The target is a single-stranded DNA-binding protein from Chloroflexota, or possibly one domain of it. Its site spans strands, helices and loops, mixing aromatic and aliphatic side chains with charged ones. All structures and binding effects described here come from computation, not measurement.

Target sequence: MARNNHVWVKGDITGDIYFDILKLDGKEVQYLRMYLMIKGVKGANGVKGLRVCVYGPLAELVYGHVHKGSRIGVIGHIQQRNLRDGKMVFEIVAVEVDFLRNIEWQTGERVRQDLVQRGLLRSSHRDEDNGGGGVTDYADLSEHLSVAVPEDLIEDEQA

Starting minibinder (72 residues): ESETERIIEEYIAEAERAIREARGNPARRRILRSQLSLARRALAQVRAGNLTISPLFLRYFEFLIRRYRRQQ

Folding the sequences together gives this model.
């Protein structure tokens, strides 16, 4: 964990949530990008709040259980990335997410099925844990991956 | 009592303990209280037969239980 680079914020999700599967070093990694509106942080015209991204299994968890207006807490670190047009952006890479308000408990399965239909997830969802090795370790994602996300995939800037 | 109920009950117990352990950290306590309130409402709805929790979120509850135990 980076000792000098630690962020903790909470806020309400704004706009649409972007989800995709990225190929990073030959490995498929789930990716989510959202914006959080944080009280006391002034929004500018067209600004949807702080840019937050999530990698790996945590991205699927978040995508399936929150929507515009959900309140979450995020613990993570700041990452600087280059966009396709060469501009640099700063974003928060979430390592942990706290679900605080307006959570979608039931829609997770429907959202997952939609992602499978769109080819963004595999259909196998009934894997059995073998008791000792099935722990989903979100801490394994504390090392962020530098990824150029095409800016043209950021759709609903006005939502 | 269902497996869902047992997992949420265990999470609630661990979260209550974590709140007691965080007496010197009011920001942490507020976050934990919000999560606890959410879990308690979810448990009540599950017990009433009015809510199904996704398997993925149940695995997340299990992860939080383990994390809270490691921090003690």
């Amino acid at each position: 964990m980076a000792r000098n680079n630690h962020v903790w914020v909470k806020g309400d999700i704004t706009g649409d949530i972007y989800f995709d599967i990225l190929k990073l070093d030959g490995k498929e990694v789930q990716y989510l990008r959202m914006y959080l509106m944080i009280k006391g942080v002034k929004g500018a015209n067209g600004v949807k709040g702080l840019r937050v991204c999530v990698y790996g299994p945590l991205a699927e968890l978040v995508y399936g259980h929150v929507h515009k207006g959900s309140r979450i807490g995020v613990i993570g670190h700041i990452q600087q990335r280059n966009l396709r047009d060469g501009k640099m952006v700063f974003e928060i890479v979430a390592v942990e997410v706290d679900f605080l308000r307006n959570i979608e408990w039931q829609t997770g399965e429907r959202v997952r099925q939609d992602l499978v239909q769109r080819g963004l997830l595999r259909s196998s969802h009934r894997d059995e844990d073998n008791g000792g090795g099935g722990v989903t370790d979100y801490a394994d994602l504390s090392e962020h991956l530098s990824v150029a996300v095409p800016e043209d995939l950021i759709e609903d800037e006005q939502a | 009592e269902s497996e869902t109920e047992r997992i949420i009950e265990e999470y609630i117990a661990e979260a209550e303990r974590a709140i007691r352990e965080a007496r010197g950290n009011p920001a942490r306590r507020r976050i934990l209280r919000s999560q606890l309130s959410l879990a308690r409402r979810a448990l009540a709805q599950v017990r009433a037969g009015n809510l199904t929790i996704s398997p993925l979120f149940l695995r997340y509850f299990e992860f939080l239980i383990r994390r809270y135990r490691r921090q003690q």

The binder meets the target through helix 2, helix 3 and the loop between them. Each mutant carries one binder mutation and is compared with the template, the best design up to that point.

I53F is predicted to destabilize the complex severely. The loop isoleucine rests against target W105, whereas the mutant cannot be placed reliably on the target. A phenyl ring may fit poorly where a compact, branched side chain sat.

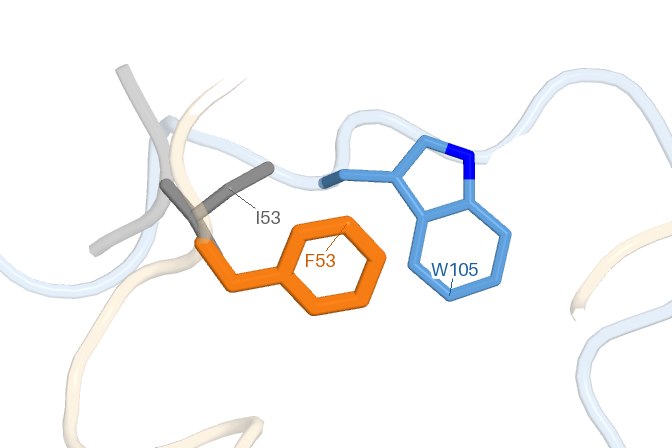
I53F beside target W105, with the old side chain in gray, the new one in orange and target residues in blue. Dashes in these pictures mark polar contacts in a single prediction; the text goes by what most predictions agree on, which may be fewer bonds.

S54K is expected to be a much weaker binder. Loop residue S54 hydrogen-bonds to target H65 and pairs its backbone with that of target W105. No dependable binding mode emerges with lysine, which is probably too long to preserve this close approach.

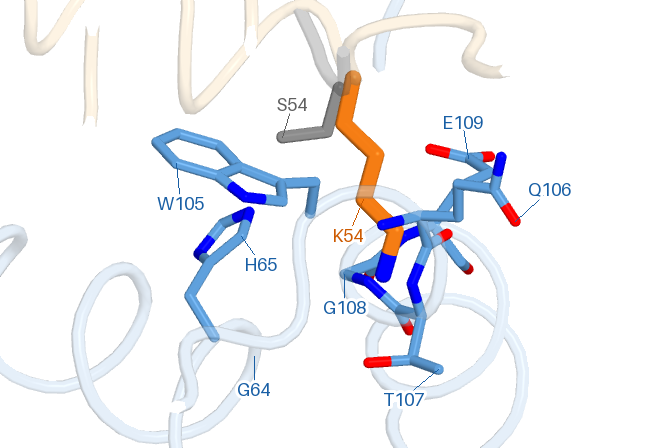
S54K laid onto the earlier design's pose, near target H65, W105 and Q106.

F57M is predicted to stabilize the complex greatly and becomes the template. Both side chains contact target H65, F99 and W105 from helix 3. Elsewhere, binder Q35 gains a hydrogen bond to the target F99 backbone and binder R67 settles against target E96, while binder I31 leaves target W8. Flexible methionine may let the surrounding interface seat better.

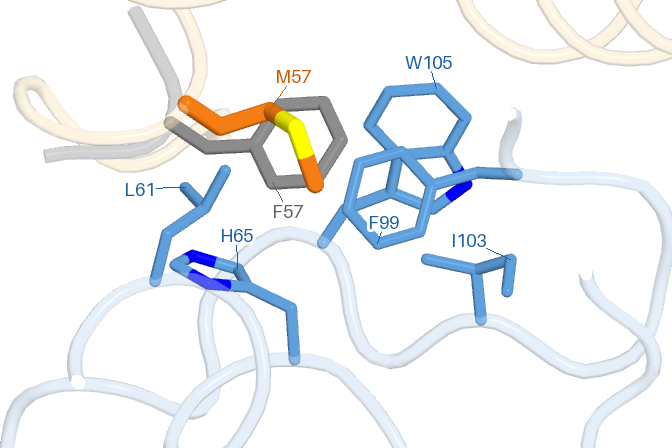
F57M among target L61, H65, F99, I103 and W105.

A27F is expected to help and is carried forward into the template. The helix 2 alanine has no consistent partner, but phenylalanine reaches target W8, V9 and K10. The added burial plausibly outweighs a lost contact between binder L38 and target L100.

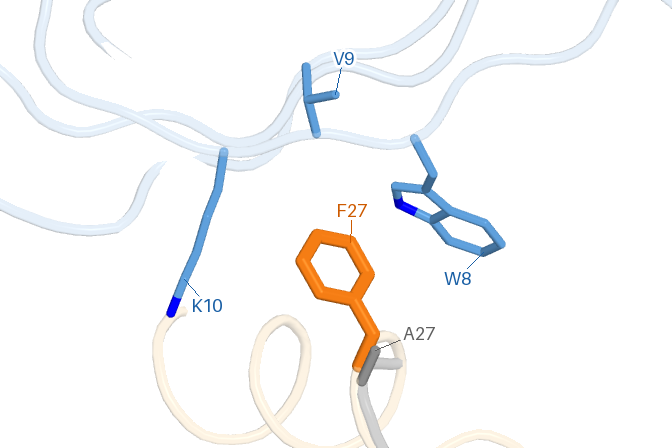
A27F with target W8, V9 and K10.

Q35F leaves predicted stability about the same, so Q35 stays. This helix 2 glutamine hydrogen-bonds to target D98 and the F99 backbone; the ring instead lies against both residues. That packing, and a new salt bridge from binder R28 to target E96, may offset the lost bonds and other small contact losses.

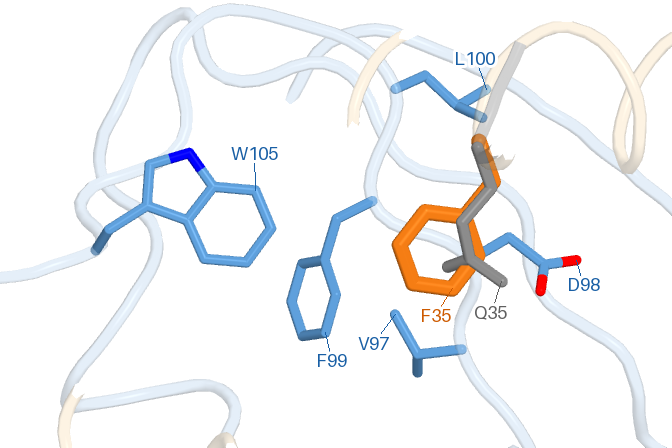
Q35F near target D98, F99 and L100.

L51I is expected to hurt considerably. The loop residue keeps its contact with target W105 and adds one with Q106, so the contacts do not explain the result. Branching nearer the backbone might strain the loop.

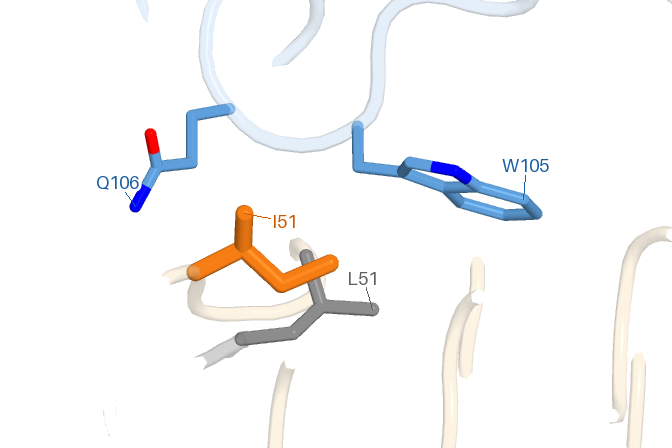
L51I beside target W105 and Q106.

With R30G, the design is expected to be a weaker binder. The mutation removes a positive charge close to target K10, leaving only a glancing contact. Any electrostatic relief may be outweighed by glycine's tendency to loosen helix 2.

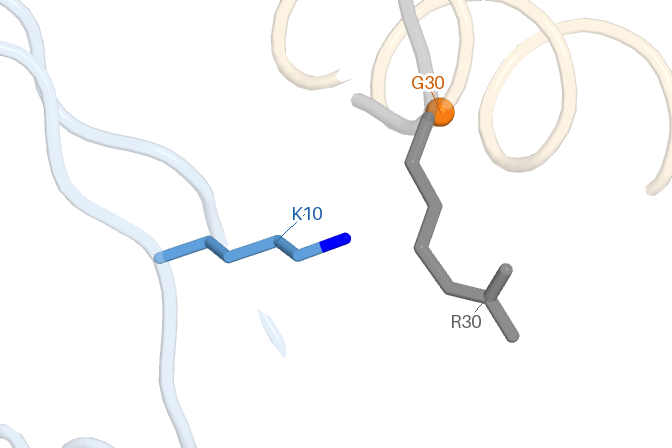
R30G opposite target K10.

T52I is expected to make little difference and is not kept. Threonine and isoleucine both touch target Q106 from the loop, suggesting that the hydroxyl matters little here.

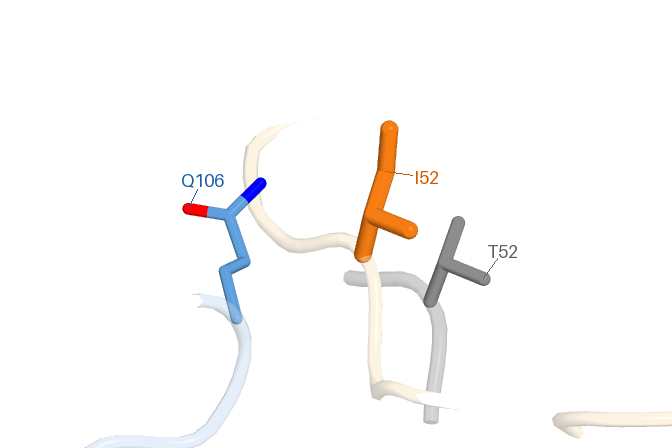
T52I next to target Q106.

M57L is predicted to destabilize the complex. Leucine meets the same target residues, H65, F99 and W105. As with the original phenylalanine, the difference probably lies in shape, since unbranched methionine can adapt more freely.

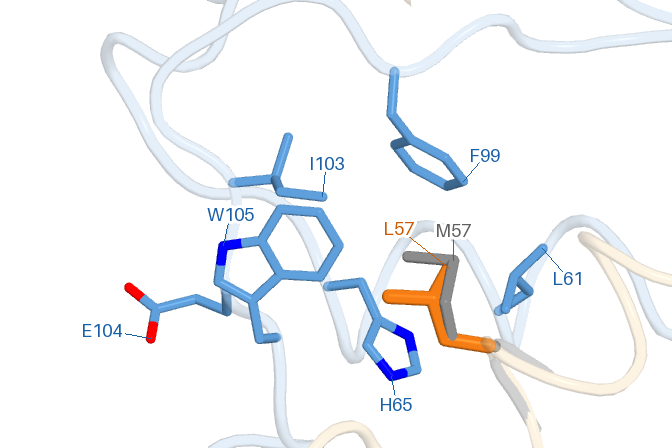
M57L surrounded by target L61, H65, F99, I103 and W105.

For Y60F, a much weaker binder is expected. The helix 3 tyrosine contacts target L58, L61, F99 and Y138 and hydrogen-bonds to the target V97 backbone. Phenylalanine keeps only L61 and F99, and binder Q35 also loses its hydrogen bonds. The hydroxyl appears to fix the ring in place and thereby support neighboring interactions.

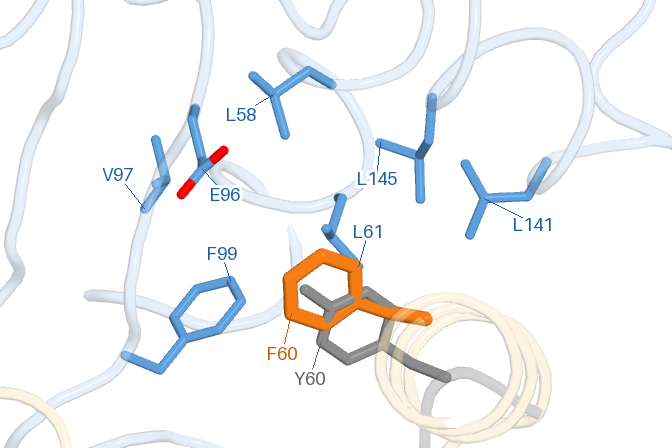
Y60F with target L58, L61, V97 and F99.

I53Q is expected to hurt badly. The isoleucine contact with target W105 gives way to an uncertain placement of the whole binder. Taken with I53F, this suggests a need for a side chain that is both nonpolar and compact.

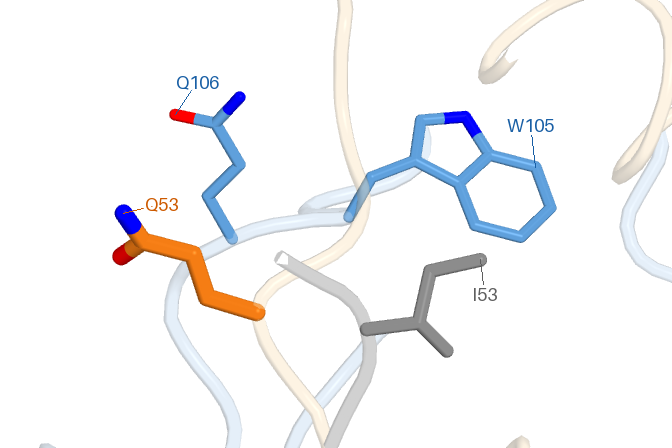
I53Q near target W105 and Q106.

F63P is predicted to destabilize the complex strongly. Phenylalanine covers target Y138 and A139, while proline makes no lasting contact. Proline probably also distorts helix 3, consistent with binder Y60 parting from target L58 and Y138.

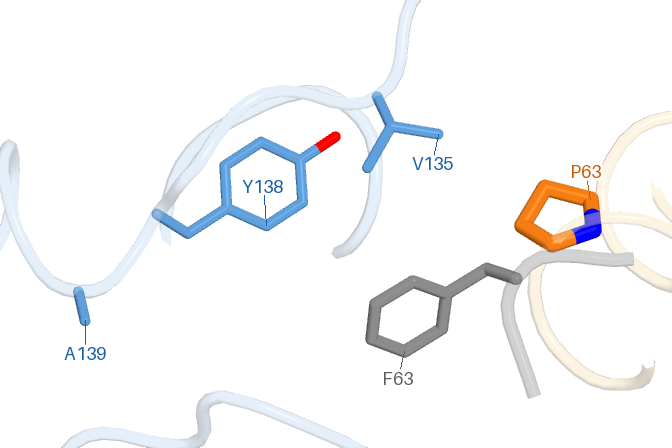
F63P facing target V135, Y138 and A139.

The L38I mutant is expected to be a far weaker binder. From helix 2, leucine reaches target F99, I103 and W105; isoleucine keeps W105 but trades the others for L100. Binder F27 also loses target V9 and K10, so the altered branching may shift the helix. A new hydrogen bond from binder Y68 to target E96 does not appear to compensate.

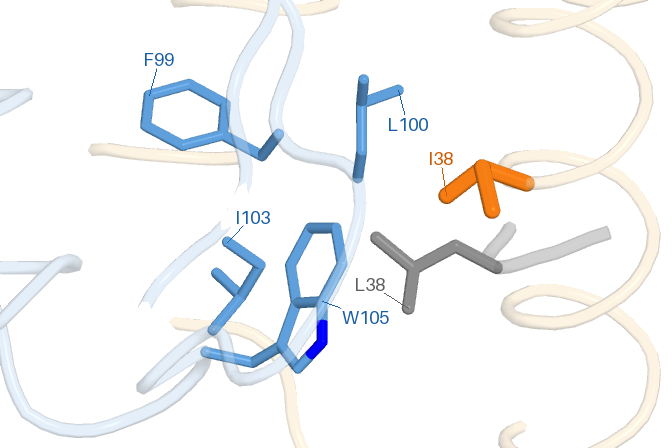
L38I among target F99, L100, I103 and W105.

R30Y is predicted to destabilize the complex substantially. Tyrosine replaces the like-charge pairing with a direct contact to target K10, which looks favorable and leaves the outcome unexplained. Arginine may be useful for its helix-forming tendency, which exceeds that of both tyrosine and glycine.

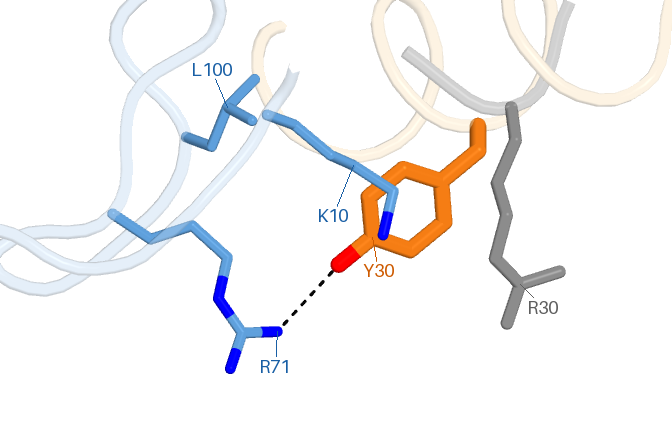
R30Y near target K10, R71 and L100.

F27Q has essentially no effect on predicted stability, and F27 is retained. Glutamine gives up target V9 and K10 and only grazes W8, but binder I31 regains its W8 contact. The advantage over alanine therefore does not seem to require an aromatic ring.

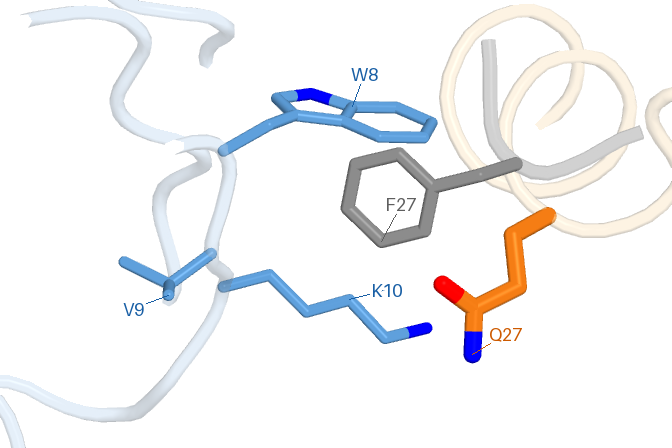
F27Q beside target W8, V9 and K10.

Q35M is expected to hurt a great deal. Methionine still touches target D98 but loses the hydrogen bonds to it and to the F99 backbone, and binder Y60 leaves target L58. Phenylalanine was tolerated without those bonds, perhaps because it contacts F99, which methionine does not.

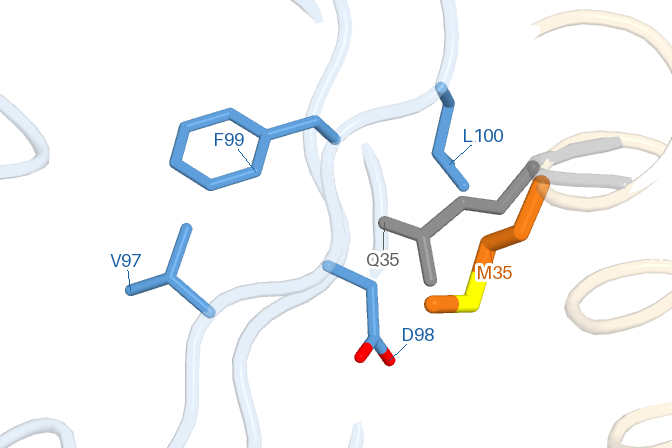
Q35M with target V97, D98, F99 and L100.

A large destabilization of the complex is predicted for M57Y. Tyrosine still contacts target H65, F99 and W105, but binder Q35 loses its bond to the target F99 backbone, and binder F27 and Y60 lose target K10 and L58, respectively. That bond is also absent with F57, suggesting that a ring here holds the partners slightly apart.

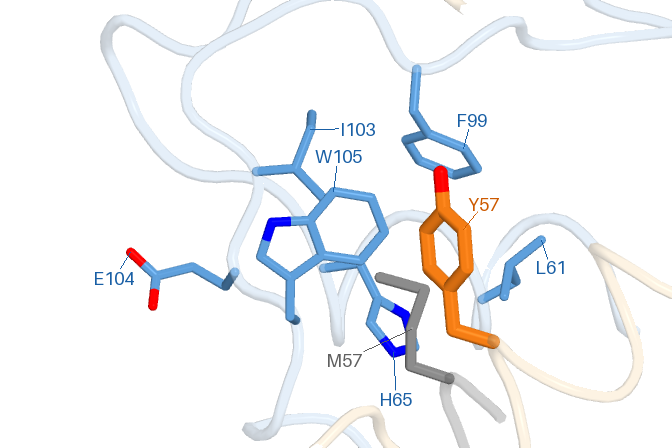
M57Y among target L61, H65, F99, I103 and W105.

R59Y is expected to give a much weaker binder. The helix 3 arginine only brushes target E128 and V135, while tyrosine lies against target Y138. The contacts offer no clear explanation, although lost long-range attraction to this acidic region may contribute.

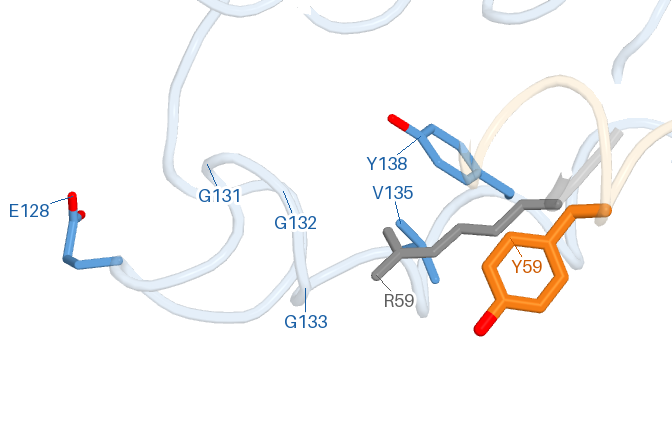
R59Y near target E128, V135 and Y138.

The best design overall is A27F+F57M. It is expected to be a much stronger binder than the start, and its interface is predicted with confidence.

Final sequence: ESETERIIEEYIAEAERAIREARGNPFRRRILRSQLSLARRALAQVRAGNLTISPLMLRYFEFLIRRYRRQQ

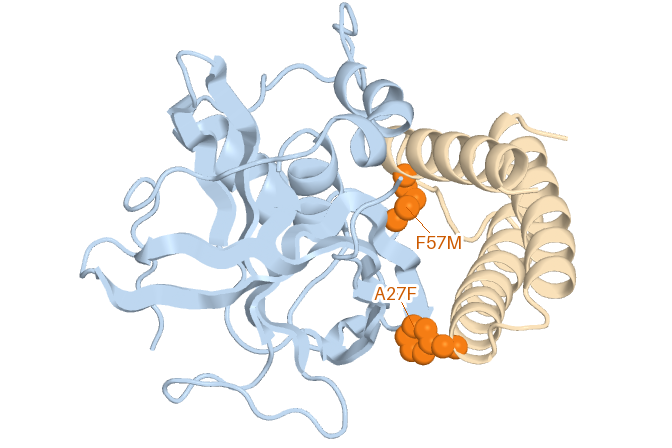
The whole final complex, with the target in pale blue, the binder in pale orange and the side chains that differ from the start as orange spheres.

The predictions favor a closely fitted nonpolar core around target F99 and W105. On the binder, this means flexible methionine at 57, leucine rather than isoleucine at 38 and 51, and compact isoleucine at 53. Polar anchors flank the core: binder S54 bonds to target H65 and the W105 backbone, and binder Y60 uses its hydroxyl to reach the target V97 backbone. Binder position 35 does best engaging both target D98 and F99, with glutamine or phenylalanine, and binder F63 covers target Y138 and A139. At the edges, binder position 27 accepts phenylalanine or glutamine, and 52 accepts threonine or isoleucine.

The predictions disfavor rings at binder positions 53 and 57, glutamine at 53, lysine at 54, methionine at 35, and glycine or proline at the helical positions tested. They also favor keeping binder R30 and R59, even though tyrosine makes a closer target contact at each.